Biochemist: The target is a Roadblock/LC7 domain-containing protein from *Jannaschia seohaensis*, perhaps only one domain of it. The binder is a nanobody, and both chains are numbered sequentially.
Target: MTHDALRNFRHKIAGCEIALLMDLSTGTVLAWDSDLKWPQEELDALCGLAARLLSAAPGNGPEMGMMRAMLATETGCQVFQRGTPQGDEVFGCILAPEAAIDDVFEAAAWVFDDLLPGDRAALA
Binder, starting sequence: EVQLQASGGGLVQAGGSLRLSCAASGRTDSIYIMAWFRQAPGKEREFVTAIIRSGGVISYTDSVKGRFTISRDNAKNTVYLEMNSLKPEDTAVYYCATAIVYWDYSGNAYFDAEYWGQGTQVTVSS

A model of the two together, with the target as the first chain:
Amino acid sequence: MTHDALRNFRHKIAGCEIALLMDLSTGTVLAWDSDLKWPQEELDALCGLAARLLSAAPGNGPEMGMMRAMLATETGCQVFQRGTPQGDEVFGCILAPEAAIDDVFEAAAWVFDDLLPGDRAALA
Amino acid sequence: EVQLQASGGGLVQAGGSLRLSCAASGRTDSIYIMAWFRQAPGKEREFVTAIIRSGGVISYTDSVKGRFTISRDNAKNTVYLEMNSLKPEDTAVYYCATAIVYWDYSGNAYFDAEYWGQGTQVTVSS
């Protein structure tokens, strides 16, 4: 289940305040997991940020956008990762400062490995 | 706001060493990624290296690998760049910055900056 996969991510990655799955083609948050309540406006803002960062062409980067992005904010480290190259399904999270970045990307890839055609349809 | 100040530049002979410092002030509790960039005369600013808050090094540009070392002292909100075996090609204004990190589909890293510090001049003579 997509919600279970997000919760499993948060159990693997200490200090993960929220994990979410987004569809950048529609600008919507498909699922999310957190111990805290999150207003829809904040979830939408994270989706908007993911879209902006992953469509960037920084420096001499490819024009077709990025696979992953990471930035610090006043609330922690925000991380975004596509499920497939050029795909619009995106995993996002907010992490405490000490999170190991390699563990995050590996765990995020496992979230997408749990997505099946049936599970993805249930998100709609 | 974050304010960043790079220092420690100077004139050094080829093969020499310098240590740059980047002190951060203001809202430093949100500075997760710190990076060094440099700009040689007549060239565009280029990425050198970046470090995350936990002390993990994200990347070094190929031309400095094995010669430069980035480190971080979170208690002082300061990032350091130890530059050894300096070459005339390393001559540039060095800037520290808070960074956004991107990875392409092949795993290549790209960096952009949110806040820039004032630079410090490094000149390496032959």
What does the site look like?

Structural biologist: Mostly greasy. The target's strand M67 to T73 runs through it, flanked by L53, P58, I101 and F105, with P97 at one edge. Charge comes from E74, R68 and R82. The binder covers this mainly with its long CDR3, where W103 and V101 pair backbone to backbone with the strand. Nobody has measured any of this: structures and binding outcomes alike are computed.

Biochemist: Y105 sits in CDR3. What would you expect if Y105S were applied to the parent sequence and tested against the target?

Structural biologist: Roughly unchanged binding is predicted, so the parent stays. Y105 hydrogen-bonds through its side chain to the backbone of M64 and Q86 and packs against G65, M66, M67, P85 and Q86. S105 keeps only P85. The contacts don't explain why so large a loss costs so little.

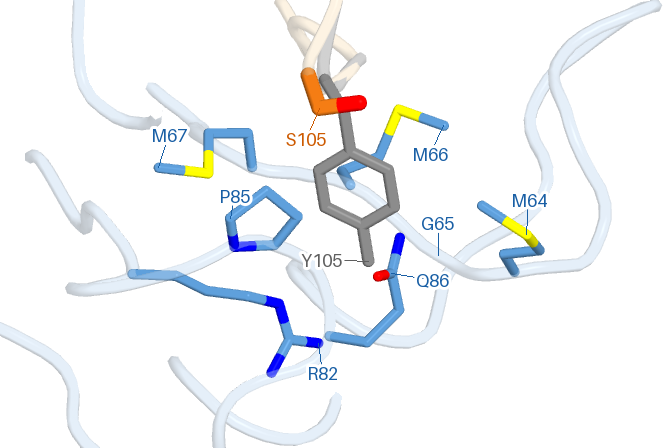
Y105S, with the old side chain gray, the new one orange and target residues including M64, P85 and Q86 blue. Here and below, any dashes link polar atoms that lie close in one sampled model; the discussion ignores those that don't recur across predictions.

Biochemist: Does the I33L+Y102K+W103V+Y105I variant show enhanced affinity over the parent sequence?

Structural biologist: No, sharply diminished by prediction, and the parent stays. The model gives no reliable pose. In the parent, I33 from CDR1 packs on M70, while Y102 fills a pocket of L53, A56, P58, M66 and A69. W103 lies over R68, A69, M70 and F105. Lysine's charge probably suits that pocket badly, but four substitutions together can't be separated.

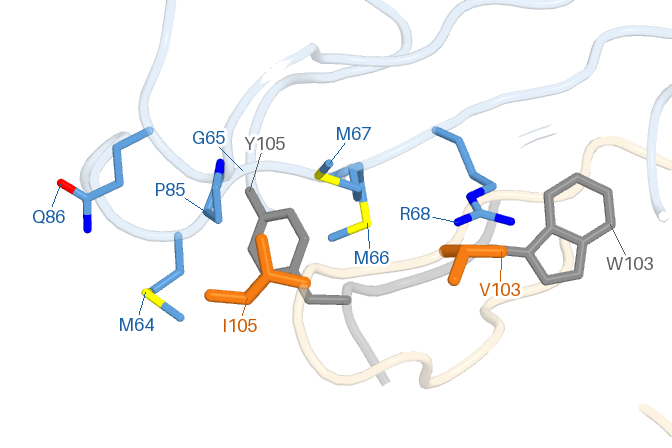
Y105I and W103V beside target residues M66, M67, R68 and P85.

Biochemist: Next is I52T+I100P+W103Y, one CDR2 and two CDR3 positions. Is its binding stronger or weaker?

Structural biologist: Weaker, by a wide predicted margin, so the parent is kept. Again there is no trustworthy pose. I52 had no steady target contact, I100 packs on L71, and W103 is the large aromatic over M70 and F105. Tyrosine is smaller than tryptophan and may cover less of that surface, though the trial doesn't isolate it.

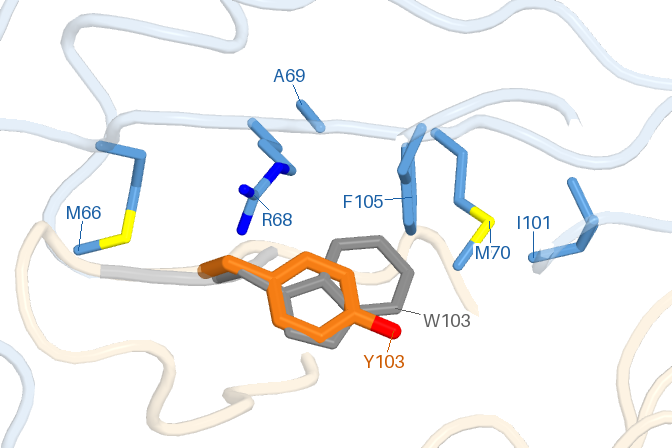
W103Y beside target residues R68, A69, M70, I101 and F105.

Biochemist: Relative to the parent sequence, is E114Y, late in CDR3, a tighter or a looser binder?

Structural biologist: Tighter, in the predictions, and it becomes the new parent. E114 only grazes L71 and A72, whereas Y114 packs on L71. Y105 also gains a hydrogen bond to R82. An aromatic ring likely suits leucine better than a charged carboxylate does.

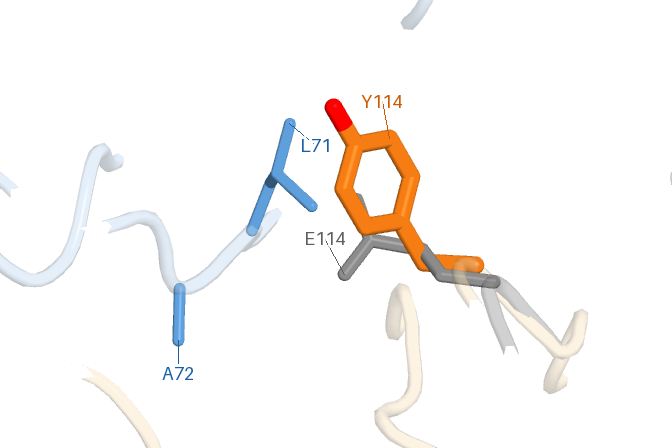
E114Y beside target residues L71 and A72.

Biochemist: What would you expect if R53K+A99V+W103A+D112V were applied?

Structural biologist: Much weaker binding is expected, and the parent stands. No dependable pose emerges. R53 in CDR2 packs on P97, A99 lightly meets M70, L71 and A72, and D112 packs on P58. W103A removes a big aromatic surface, a plausible contributor, but the blame can't be assigned.

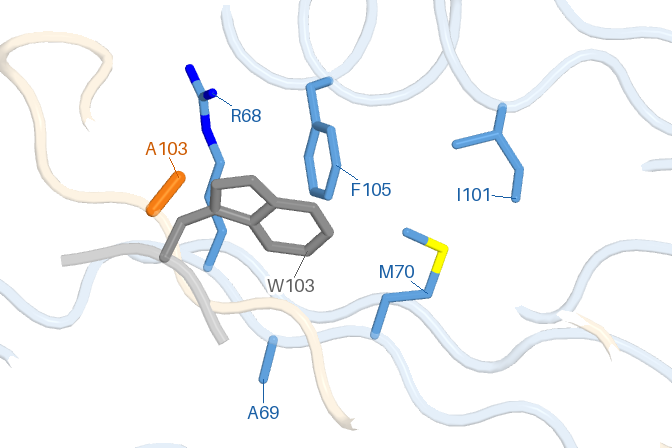
W103A beside target residues R68, A69, M70, I101 and F105.

Biochemist: Does S30G+Y32F+I100F+Y114D show enhanced affinity over the parent sequence?

Structural biologist: No, it is predicted to be far weaker, and the parent stays. This time the pose holds. F32 still packs on C77 and P97 but loses the side-chain hydrogen bonds to the backbone of P97 and A99. G30 has only slight contact near E74, F100 keeps L71 but drops L53, and D114 touches nothing steadily. Losing tyrosine's hydroxyl at 32 may hurt, but the four changes are tangled together.

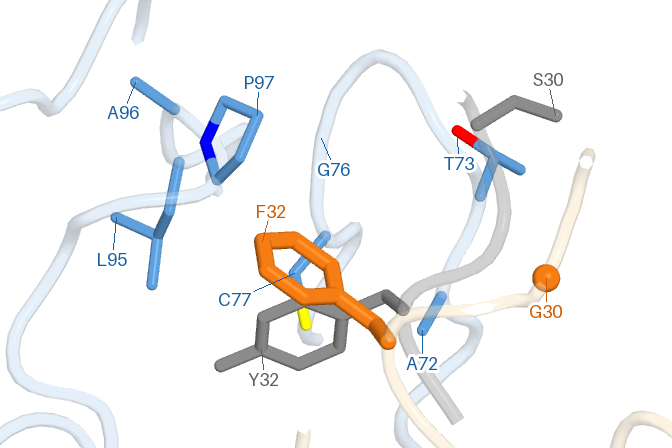
Y32F and S30G beside target residues A72, T73, C77 and P97.

Biochemist: Pick the right word for R53W, in CDR2: stronger or weaker?

Structural biologist: Stronger, by prediction, and W53 is carried forward. The contacts don't explain it, though. R53 packs on P97, while W53 only brushes P97 and E98. Nearby, S30 shifts its packing from E74 to T73, and Y105 loses its hydrogen bond to R82.

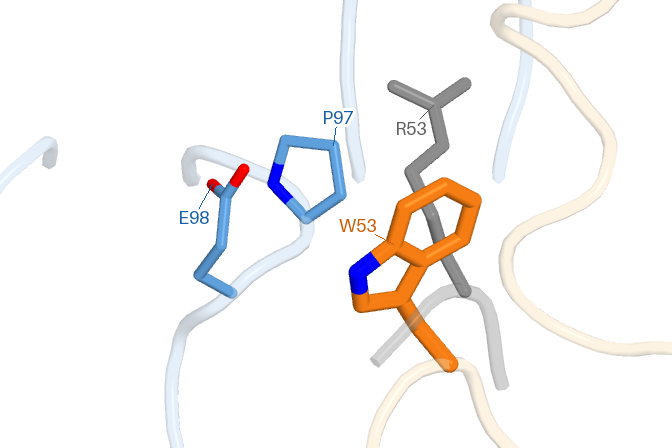
R53W beside target residues P97 and E98.

Biochemist: Relative to the parent sequence, is Y110H, in CDR3, tighter or looser?

Structural biologist: Neither; the predicted affinity matches, and the parent remains. Y110 packs across P58, N60, G61, P62 and M66, and H110 keeps only M66. I100 also loses L53, and D104 loses P62. Y105 gains packing and a hydrogen bond to R82, which may offset the losses.

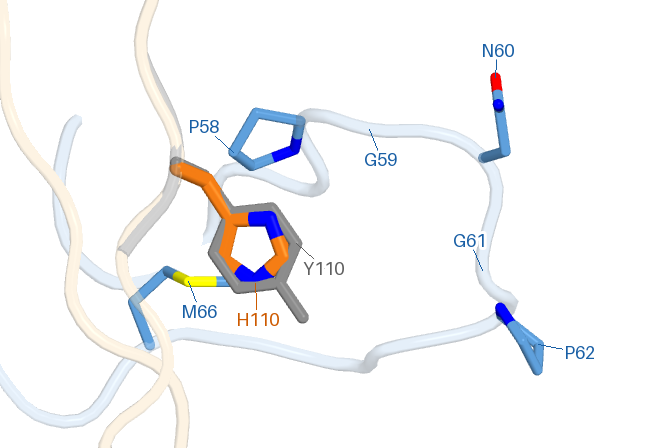
Y110H beside target residues P58, N60, G61, P62 and M66.

Biochemist: And if I33V+I52L+Y110H were applied together?

Structural biologist: Expect stronger binding, and this triple becomes the parent. V33 still packs on M70, L52 makes light contact with M70 and I101, and H110 meets P58 and M66. V101 now packs on M70 as well. Histidine alone was neutral, so the gain probably needs I33V, I52L or the combination; nothing here says which.

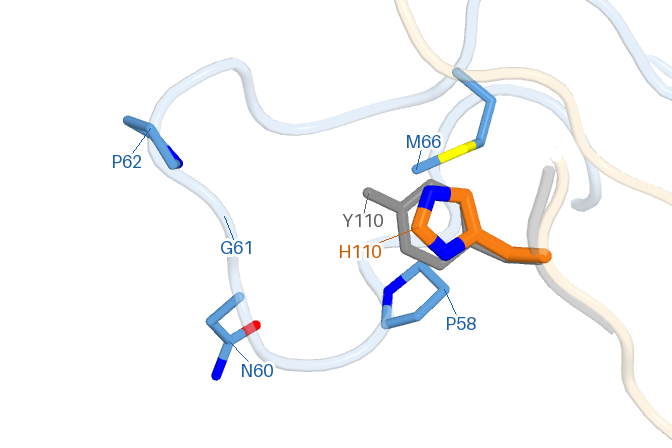
Y110H, from the triple variant, beside target residues P58, N60, P62 and M66.

Biochemist: Does R27T+I31T+I58L+G107D show enhanced affinity over the parent sequence?

Structural biologist: Yes, enhanced in the predictions, and all four are carried forward. R27 packs on E74, and T27 scarcely reaches it. Positions 31 and 58 have no steady contact before or after. In CDR3, G107 touches nothing, while D107 forms a salt bridge with R68. That pairing of opposite charges is the likeliest help, though it isn't isolated.

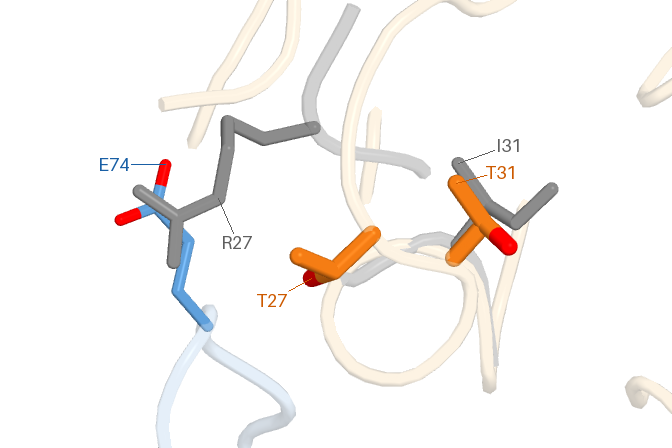
R27T and I31T beside target residue E74.

Biochemist: Y102L, then, in that CDR3 pocket: stronger or weaker?

Structural biologist: About equal, by prediction, so the parent stays. L102 keeps L53, M66 and A69 but gives up A56 and P58. Y105 gains a side-chain hydrogen bond to the backbone of P62, while I100 loses L71 and H110 loses P58. Leucine is still greasy, which may be enough here.

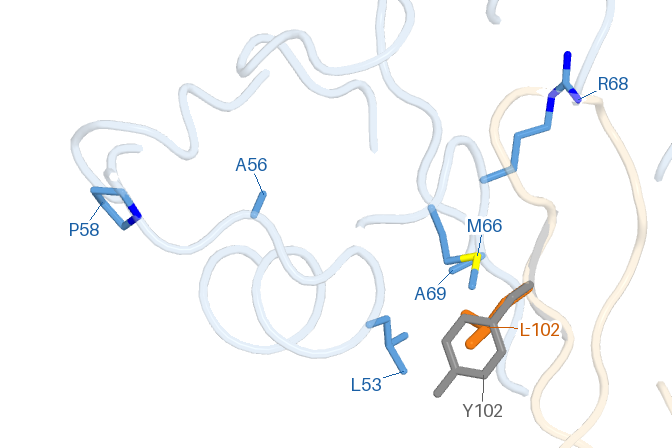
Y102L beside target residues L53, A56, P58, M66 and A69.

Biochemist: Is V101I+Y102W+D112S+Y114P tighter or looser than the parent sequence?

Structural biologist: Looser, and by a lot, as predicted; the parent is unchanged. There is no convincing pose. V101 packs on M70 as well as pairing with its backbone, Y114 packs on L71 and T73, and D112 has no steady contact. Isoleucine and tryptophan are both bulkier than what they replace and may crowd the site, but the proline is equally suspect.

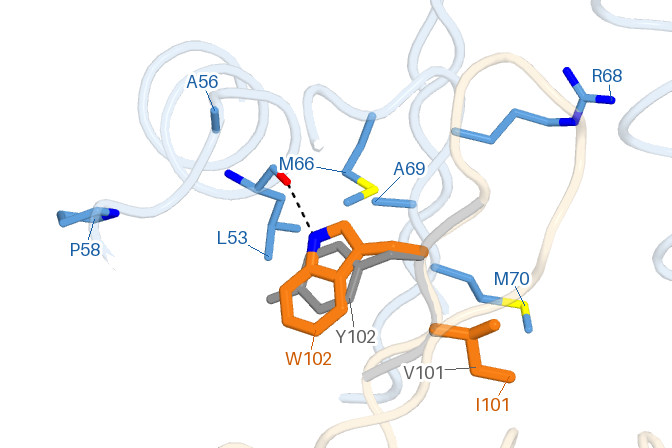
Y102W and V101I beside target residues L53, P58, M66, A69 and M70.

Biochemist: What would you expect from V33E+V101D+D104N?

Structural biologist: Far weaker binding, most likely, and the parent holds. The pose is unreliable. V33 and V101 both pack on M70, and D104 packs on M66. Two acids facing a methionine probably fit badly, though the contributions stay mixed.

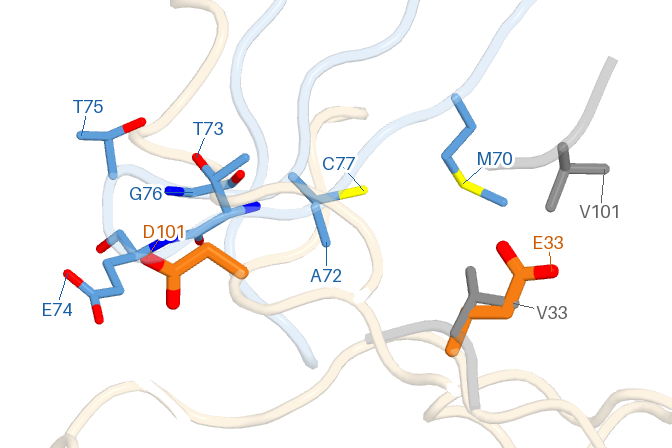
V101D and V33E, laid onto the earlier design's pose, near target residues M70, A72, E74 and C77.

Biochemist: Does Y102D+D104R+Y105L+H110Q show enhanced affinity?

Structural biologist: No, greatly diminished by prediction, and the parent stays. Once more the pose can't be trusted. Y105 had been bonding to R82 and to the backbone of Q86, and H110 packing on P58. The likeliest problem is a charged aspartate in the pocket that accepted leucine at 102, but no single change is proven guilty.

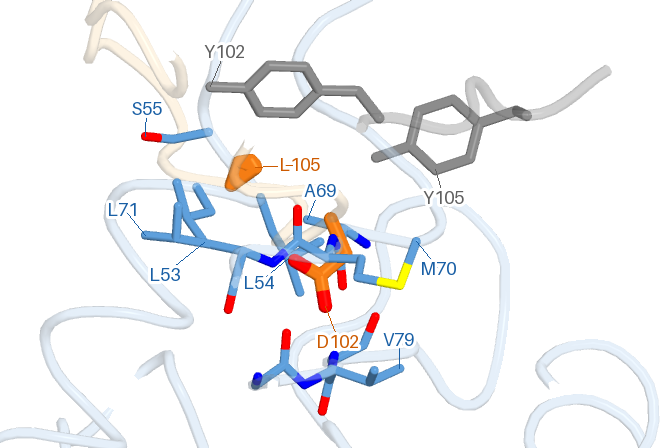
Y105L and Y102D, laid onto the earlier design's pose, near target residues L53, A69, M70 and L71.

Biochemist: A99V, at the start of CDR3: stronger or weaker?

Structural biologist: Weaker, plainly, in the predictions, so the parent is kept. A99 lightly touches M70 and L71, and V99 only M70. Y32 gains A72, but Y114 loses T73. Valine's extra bulk may be nudging its neighbours.

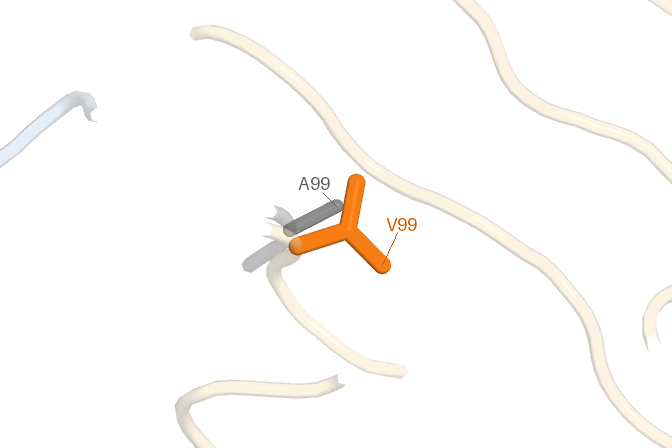
A99V, with no target residue close enough to be drawn.

Biochemist: Which design finishes best?

Structural biologist: The one set by R27T+I31T+I58L+G107D, on top of E114Y, R53W and I33V+I52L+Y110H. It is predicted to bind far more strongly than the start.
Final binder sequence: EVQLQASGGGLVQAGGSLRLSCAASGTTDSTYVMAWFRQAPGKEREFVTAILWSGGVLSYTDSVKGRFTISRDNAKNTVYLEMNSLKPEDTAVYYCATAIVYWDYSDNAHFDAYYWGQGTQVTVSS

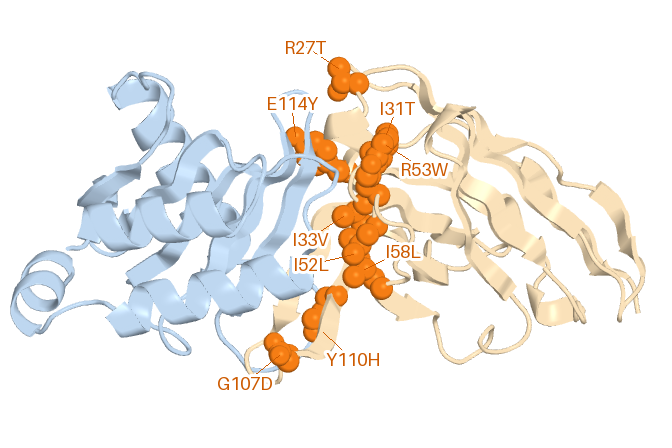
The whole final complex, target pale blue and binder pale orange, with side chains that differ from the start as orange spheres.

Biochemist: So what does this target want from a binder?

Structural biologist: The predictions favor a greasy, well-fitted CDR3. Keep tryptophan at 103 over R68, A69, M70 and F105: every variant that replaced it fell far behind, though always alongside other changes. At 102, use a hydrophobic side chain; tyrosine and leucine rank alike, while lysine, aspartate and tryptophan appear only in failed combinations. Face M70 with valine at 101 and with valine or isoleucine at 33, and avoid acids there.

Put tyrosine at 114 against L71, and tryptophan at 53 near P97; both gained on their own. Keep 99 small. An acid at 107 facing R68 looks promising but untested alone. Positions 105 and 110 are more forgiving: serine and histidine, respectively, each tied when tried singly. Be wary of proline at 100 or 114, since both combinations containing it failed, without proving it the cause.